# Editing a nanobody against a Sharpea single-strand binding protein

The target is a single-strand binding protein family protein from Sharpea.

Target sequence: MSSFVFIEGEVATMPDFEVLHSIHDDALMHIRVRRPFDDVPGRREYDLIPVTMWNGIGCEIRDRFEIGDRIKITGRLLNIEKQPLYEHYHVMIVRAHEYEKLE

Starting nanobody, numbered sequentially along the chain: QVQLQESGGGLEQPGGSLRLSCATSGVISDTYRFGWYRQAPGKQRELVATFFISGLTIYADFVEGRFTISRDNAKNTVYLQMNGLRPEDTAVYYCHAKDVTTRKRSELDYWGQGTQVTVSS

Predicted structure:
Amino acid sequence: MSSFVFIEGEVATMPDFEVLHSIHDDALMHIRVRRPFDDVPGRREYDLIPVTMWNGIGCEIRDRFEIGDRIKITGRLLNIEKQPLYEHYHVMIVRAHEYEKLE
Amino acid sequence: QVQLQESGGGLEQPGGSLRLSCATSGVISDTYRFGWYRQAPGKQRELVATFFISGLTIYADFVEGRFTISRDNAKNTVYLQMNGLRPEDTAVYYCHAKDVTTRKRSELDYWGQGTQVTVSS
Repeated sequence: MSSFVFIEGEVATMPDFEVLHSIHDDALMHIRVRRPFDDVPGRREYDLIPVTMWNGIGCEIRDRFEIGDRIKITGRLLNIEKQPLYEHYHVMIVRAHEYEKLE
Repeated sequence: QVQLQESGGGLEQPGGSLRLSCATSGVISDTYRFGWYRQAPGKQRELVATFFISGLTIYADFVEGRFTISRDNAKNTVYLQMNGLRPEDTAVYYCHAKDVTTRKRSELDYWGQGTQVTVSS
């Protein structure tokens, strides 16, 4: 059983290899995704989606992308356990399996 | 360049609370990841908590729900609220900032001078 996620957006941060060190060989980046509708005046027009990936994929993205480049991510949802502010629900992030640079 | 200055450390009893503050100055933007690290004598510096630009927070396992990282953008200050203090929390606590938009890892990390937290046994 698995989840299935597609994301298309822009690179907002480069892969960071240091924060998820306890999980081994993981990198974390963010993708800016434009919201299709402005449903609340004054709200941010985009989402910053945290995306984790295997270190090898992270290195490829680091080497091939710059901030603002368009990217497509294919992956699944991953929960982050040990988040004490969320004891009544889990924080979900995207685990990337594949990426594509878009032009 | 980023400058970080911690405050709020001190001596506390087990079960007590402290609030650490980190004033940030210099080039301050939404491209920085902020965090708190600690280092006890004879041990390696270790992550306590970090705050990403997305609002995502990550805490070390040993925090066990006792600490909360937060940011006041109007004051350019990052906080660590520490509750349920234990003697093993005794360490120097460092504020940390990292520019997450560049490929040059060694030029990205900024550290404060540290603030001592001591929890009596």

Every structure here, and every rise or fall in binding, is computed rather than measured.

## Mutant 1

Q: The binder's Phe52, in CDR2, rests against target Val19, Leu28 and His30, while its Arg103, in CDR3, hydrogen-bonds to the backbone of target Phe65. Is predicted binding preserved with phenylalanine 52 to methionine and arginine 103 to lysine?

A: Preserved and improved, so this becomes the baseline. Met52 keeps the same partners. Lys103 retains the Phe65 bond and adds contact with target Met14, a hydrogen bond to the Arg62 backbone and a salt bridge with Glu66. These additions may explain the gain, though either edit could contribute.

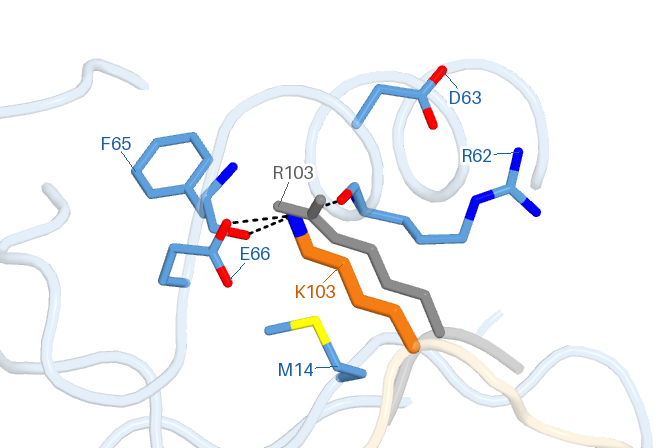
Arginine 103 to lysine (old side chain gray, new orange), with target Met14, Arg62, Phe65 and Glu66 in blue. In every panel, a dashed line is a polar contact in that particular model; a bond that most other predictions lack is treated as absent in the text.

## Mutant 2

Q: Binder Ser54, in CDR2, touches and hydrogen-bonds to target His30, and Lys103 holds the target patch around Glu66. In what direction do serine 54 to arginine and lysine 103 to arginine shift predicted binding?

A: Sharply downward. No reliable bound arrangement emerges. Arginine may be too large for the serine's place, but the edits' effects cannot be separated.

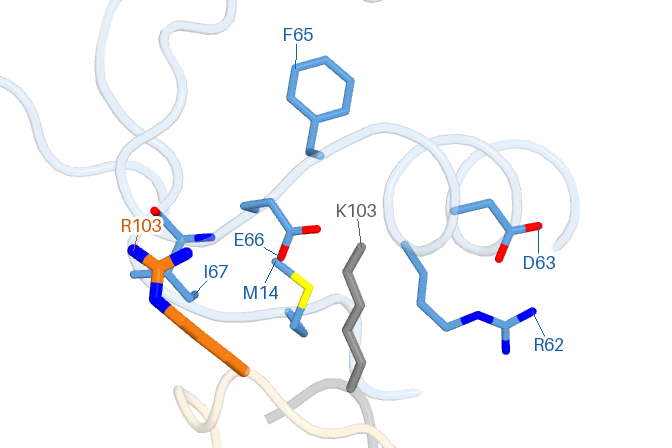
Lysine 103 to arginine, overlaid on the earlier pose, near target Met14, Arg62 and Glu66.

## Mutant 3

Q: In the binder's CDR2, Thr50 touches target Val19, and Ile53 touches target Thr13 and Leu48. Up, down or flat: predicted binding after threonine 50 to histidine and isoleucine 53 to valine?

A: Up, and both edits join the baseline. His50 still touches Val19 and now hydrogen-bonds to its backbone. Val53 switches to target His30, while binder Met52 loses target Leu28. The added bond or the smaller side chain at 53 could account for the gain.

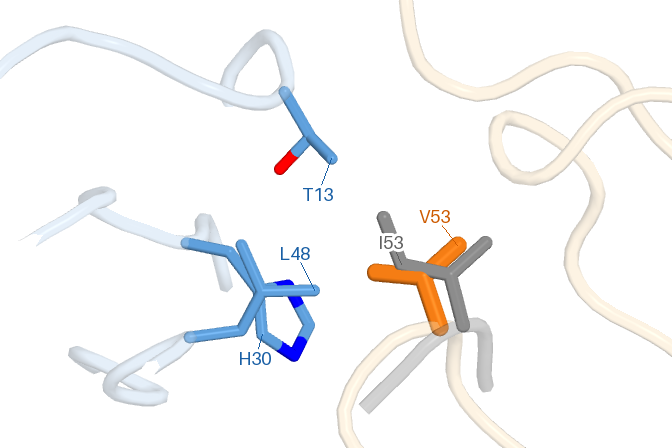
Isoleucine 53 to valine, with target Thr13, His30 and Leu48.

## Mutant 4

Q: Binder His50 bonds to the backbone of target Val19, and Leu56, in CDR2, lies against target Pro50 and Ile93. Which way does modelled binding move with histidine 50 to glutamine and leucine 56 to glycine?

A: Far downward, with no dependable placement on the target. Glycine removes a hydrophobic side chain and loosens the backbone, a plausible cost, although glutamine may also hurt.

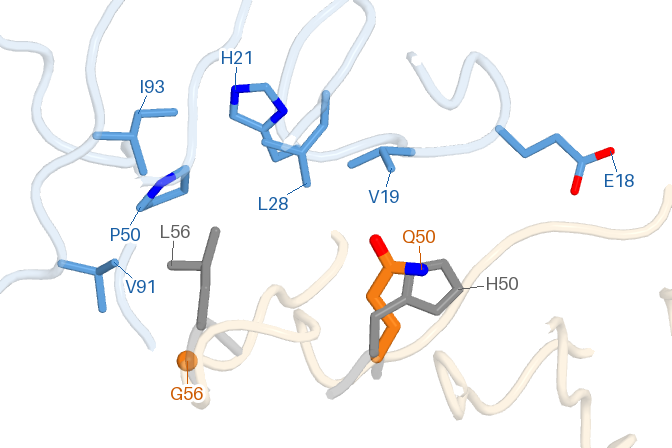
Leucine 56 to glycine and histidine 50 to glutamine, near target Val19, Pro50 and Ile93.

## Mutant 5

Q: Binder Lys103 touches target Met14 and Arg62, bonds to the Arg62 and Phe65 backbones, and pairs with Glu66. How does lysine 103 to tyrosine rate for predicted binding?

A: Very harmful, most likely. The complex becomes too uncertain to show contacts. Tyrosine has no positive charge for Glu66, and its rigid ring probably cannot follow lysine's path to the backbone.

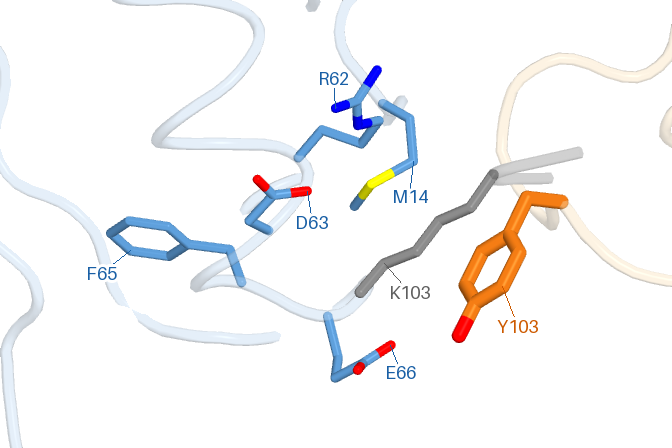
Lysine 103 to tyrosine, overlaid on the earlier pose, near target Arg62, Phe65 and Glu66.

## Mutant 6

Q: Binder Val53 meets target His30, and Thr101, in CDR3, meets target Ile67. Is binding expected to hold with valine 53 to asparagine and threonine 101 to tryptophan?

A: No, it is greatly reduced, and the binder's position is unclear. Asparagine makes a nonpolar contact polar, and tryptophan adds considerable bulk; either might disrupt the fit.

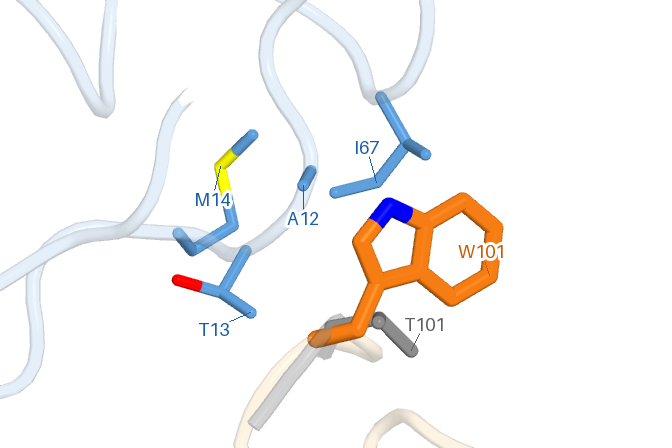
Threonine 101 to tryptophan, overlaid on the earlier pose, near target Thr13, Met14 and Ile67.

## Mutant 7

Q: Binder Met52 touches target Val19 and His30, while Thr57, also in CDR2, has no consistent partner. For methionine 52 to isoleucine with threonine 57 to isoleucine, what is the direction of any change?

A: Downward: predicted binding deteriorates. Ile57 makes a backbone hydrogen bond with target Gln83, but Ile52 keeps only Val19, and binder Leu56 loses target Pro50 and Ile93. The lost packing seems to outweigh the new bond.

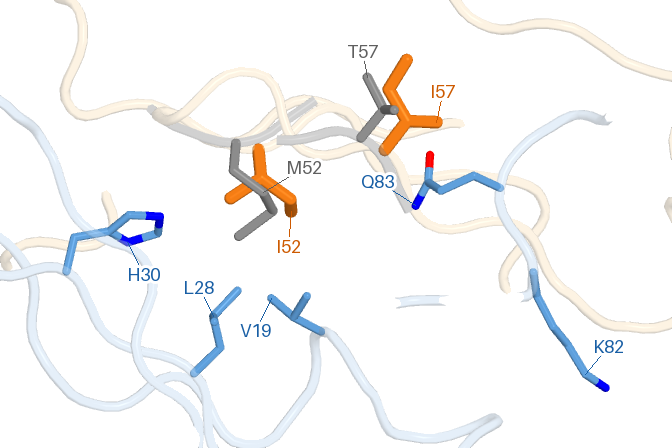
Methionine 52 to isoleucine and threonine 57 to isoleucine, with target Val19, His30 and Gln83.

## Mutant 8

Q: Binder Tyr59, in CDR2, grazes target Lys82, and Thr101 sits against target Ile67. Up, down or flat: computed binding after tyrosine 59 to tryptophan and threonine 101 to tyrosine?

A: Far down. Trp59 reaches target Pro84 and Tyr101 keeps Ile67, but binder Lys103 loses its links to target Met14, Phe65 and Glu66. A ring at 101 may displace the nearby lysine, though the tryptophan could share responsibility.

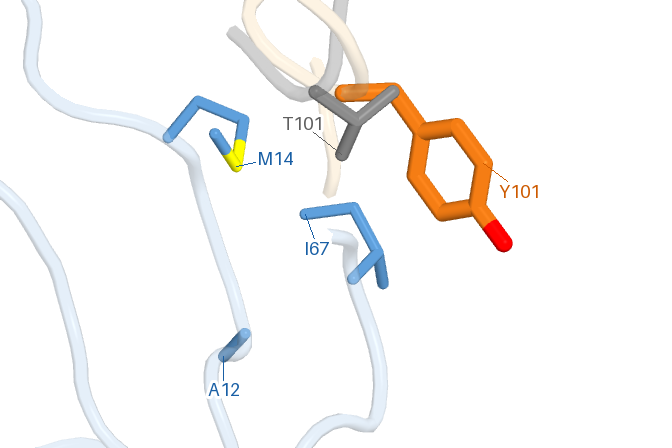
Threonine 101 to tyrosine, with target Ala12, Met14 and Ile67.

## Mutant 9

Q: Binder Val53 leans on target His30. Which way does predicted binding move with valine 53 to phenylalanine?

A: Steeply downward. Phe53 touches target Thr13 and Leu48 as well as His30. Elsewhere, binder Lys103 stops packing against target Arg62, and binder Asp109 no longer sits near the like-charged target Glu18. These contacts do not readily explain so large a drop.

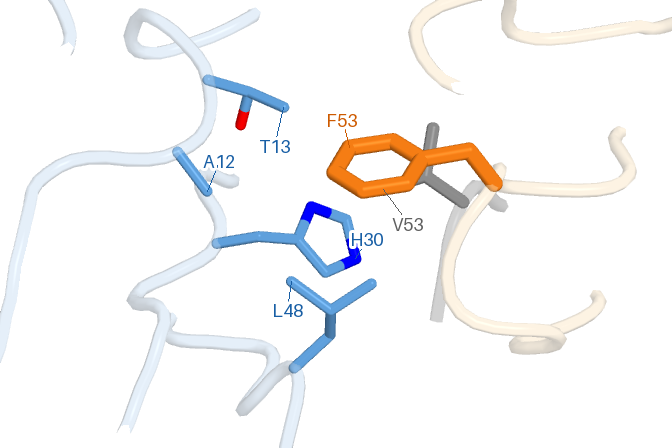
Valine 53 to phenylalanine, with target Thr13, His30 and Leu48.

## Mutant 10

Q: Binder Thr101 contacts target Ile67. How does threonine 101 to leucine rate for modelled binding?

A: Most likely very harmful, with no convincing complex. Leucine might seem a natural partner for isoleucine, but this spot apparently needs threonine's compact shape or its hydroxyl.

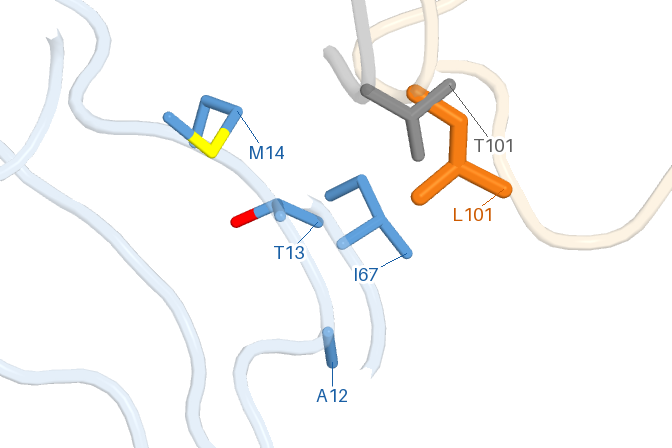
Threonine 101 to leucine, with target Ala12, Thr13, Met14 and Ile67.

## Mutant 11

Q: At the same contact with target Ile67, is predicted binding preserved after the binder edit threonine 101 to phenylalanine?

A: No, it falls heavily, and the binding geometry is unresolved. As with leucine, a larger hydrophobic side chain may crowd CDR3 out of position.

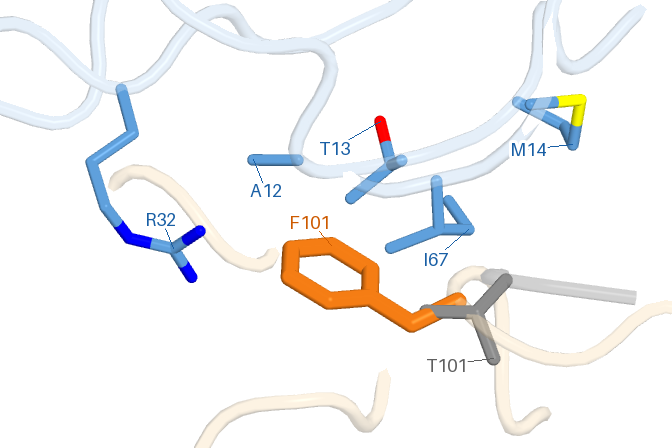
Threonine 101 to phenylalanine, overlaid on the earlier pose, near target Met14, Arg32 and Ile67.

## Mutant 12

Q: Binder Lys103 engages target Met14, Arg62, Phe65 and Glu66. For lysine 103 to arginine alone, what is the direction of any change?

A: Downward: computed binding deteriorates greatly. Arg103 only brushes those residues. Binder Ser54 also loses its packing with target His30, and binder Arg105 its salt bridge with target Glu18. Since the charge is unchanged, the site probably favors lysine's compact amino tip over arginine's broad, flat one.

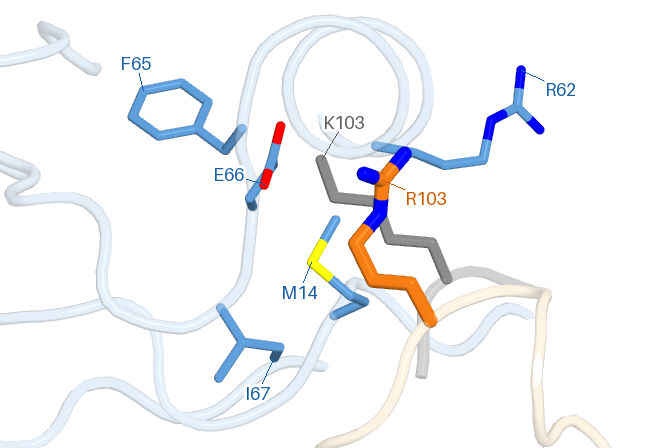
Lysine 103 to arginine, with the old binder overlaid on the new pose, near target Met14, Arg62, Phe65 and Glu66.

## Mutant 13

Q: Binder Ser54 hydrogen-bonds to target His30 and nestles against it and Leu48; Thr102, in CDR3, skims target Met14. Up, down or flat: predicted binding after serine 54 to lysine and threonine 102 to asparagine?

A: Down by a wide margin, with no trustworthy pose. Like arginine, lysine may be too long for position 54, but neither is tested alone.

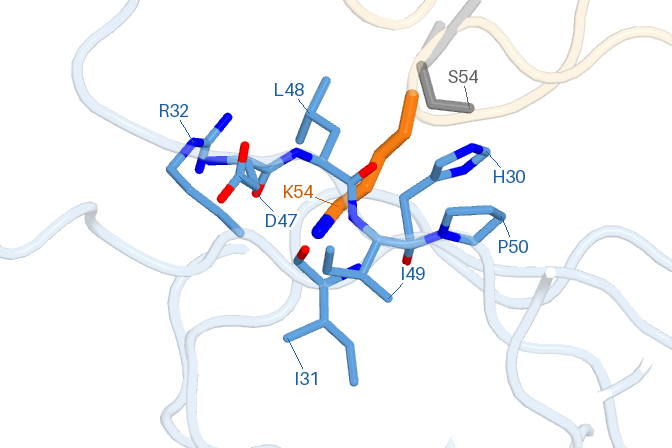
Serine 54 to lysine, overlaid on the earlier pose, near target His30, Arg32 and Leu48.

## Mutant 14

Q: Binder Met52 lies against target Val19 and His30. Which way does modelled binding move with methionine 52 to leucine?

A: Upward, and Leu52 enters the baseline. It keeps both partners and restores contact with target Leu28. Leucine is less flexible than methionine and branches farther from the backbone than isoleucine, which may help it fill this largely hydrophobic patch.

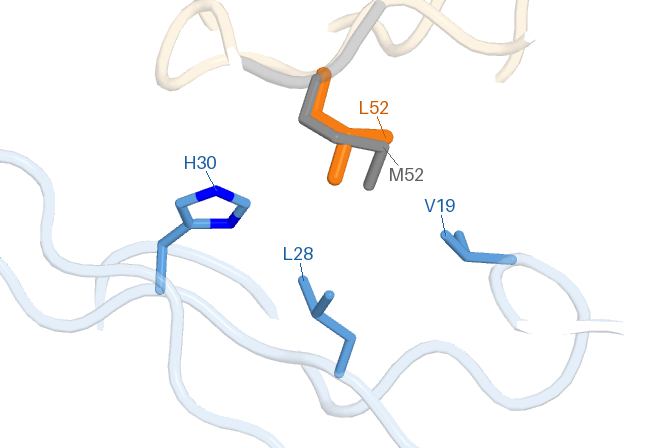
Methionine 52 to leucine, with target Val19, Leu28 and His30.

## Mutant 15

Q: Binder Arg33, in CDR1, forms a salt bridge with target Asp16 and, like binder His50, touches target Val19. How do arginine 33 to histidine and histidine 50 to methionine rate for predicted binding?

A: Very harmful, most likely. Met50 keeps Val19, but His33 merely grazes target His30. Binder Leu52 loses target Val19 and Leu28, and binder Leu56 loses target Pro50. Binder Asp30 gains a hydrogen bond to target Tyr46, and binder Lys98 takes over the Asp16 salt bridge, apparently too little to offset the lost packing.

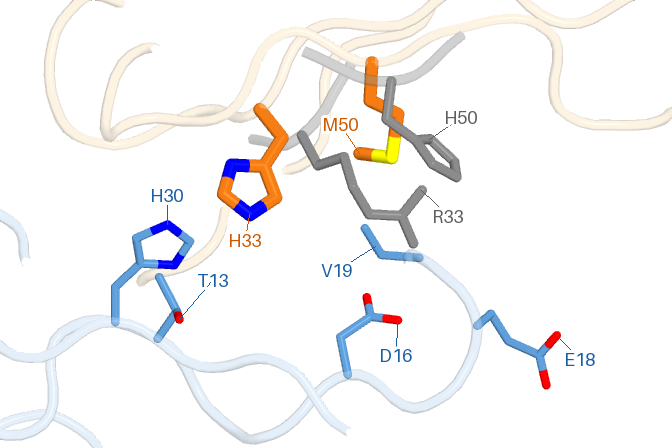
Arginine 33 to histidine and histidine 50 to methionine, with target Asp16, Val19 and His30.

## Mutant 16

Q: Binder Thr101 touches target Ile67, and Lys103 holds target Met14, Arg62, Phe65 and Glu66. Is predicted binding preserved with threonine 101 to isoleucine and lysine 103 to asparagine?

A: No, it is much reduced. Both new residues only skim the target around Ile67. Binder Val100 loses its backbone hydrogen bond with target Met14, and binder Leu56 loses target Ile80, although binder Val53 gains target Leu48. CDR3 seems to loosen, perhaps partly because short, neutral asparagine cannot replace lysine's salt bridge.

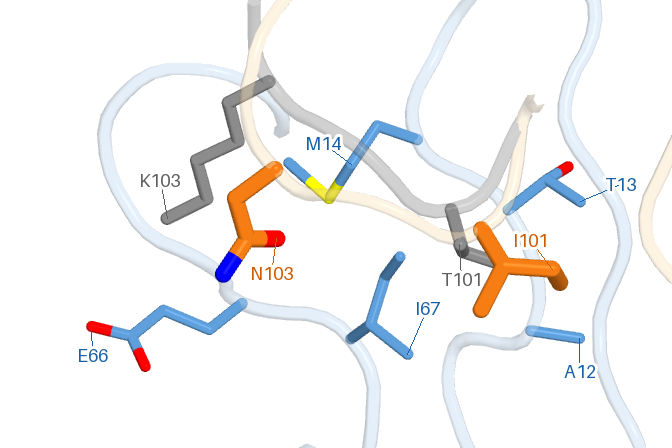
Lysine 103 to asparagine and threonine 101 to isoleucine, with the old binder overlaid on the new pose, near target Met14, Glu66 and Ile67.

## Mutant 17

Q: Binder His50 touches target Val19, and Leu52 spans target Val19, Leu28 and His30. In what direction do histidine 50 to tyrosine and leucine 52 to isoleucine shift computed binding?

A: Strongly downward, leaving the binder without a well-defined placement. A larger ring and a shifted branch point may fit poorly around Val19, though their separate effects are unknown.

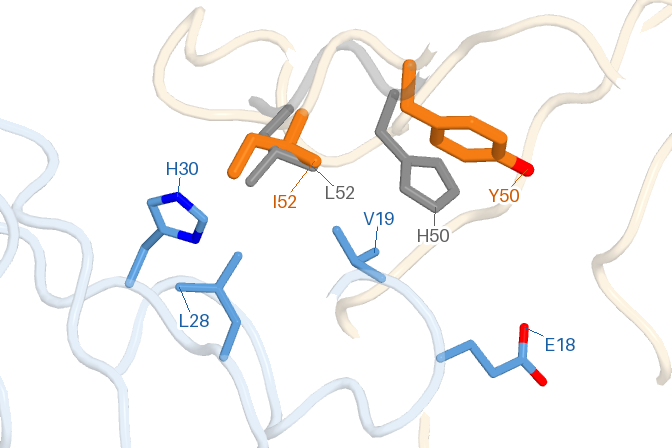
Leucine 52 to isoleucine and histidine 50 to tyrosine, with target Val19, Leu28 and His30.

## What this target wants

The best design is mutant 14, predicted to bind far better than the start, with moderate confidence in its interface. Its net edits are threonine 50 to histidine, phenylalanine 52 to leucine, isoleucine 53 to valine and arginine 103 to lysine.

Final sequence: QVQLQESGGGLEQPGGSLRLSCATSGVISDTYRFGWYRQAPGKQRELVAHFLVSGLTIYADFVEGRFTISRDNAKNTVYLQMNGLRPEDTAVYYCHAKDVTTKKRSELDYWGQGTQVTVSS

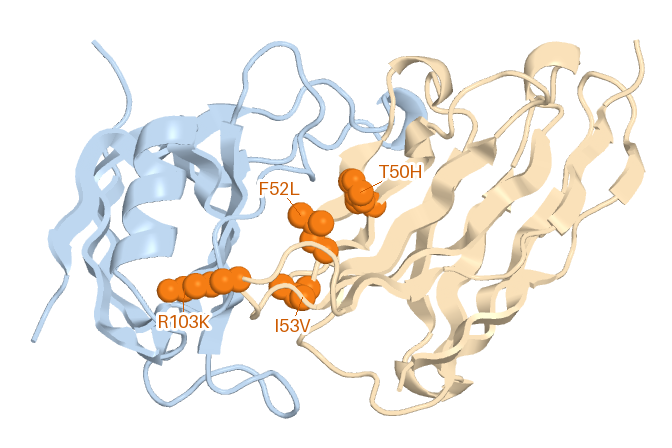
The final complex, with the target pale blue, the binder pale orange and side chains that differ from the start as orange spheres.

In the binder's CDR2, the predictions favor modestly sized hydrophobic side chains: leucine at 52 against target Val19, Leu28 and His30, valine at 53 against His30, and leucine at 56 against target Pro50 and Ile80. The favored design surrounds these with small, polar Ser54 bonded to target His30, His50 beside target Val19, and positively charged Arg33 paired with target Asp16. Those three positions and 56 change only in paired edits, so their requirements are less certain.

In CDR3, the predictions favor compact threonine at 101 beside target Ile67, an intact backbone bond from Val100 to target Met14, and specifically lysine at 103, reaching target Glu66 and the Arg62 and Phe65 backbones. They disfavor larger residues at 101, phenylalanine at 53, even arginine in place of Lys103 and, more tentatively, isoleucine at 52 or long, positive side chains at 54.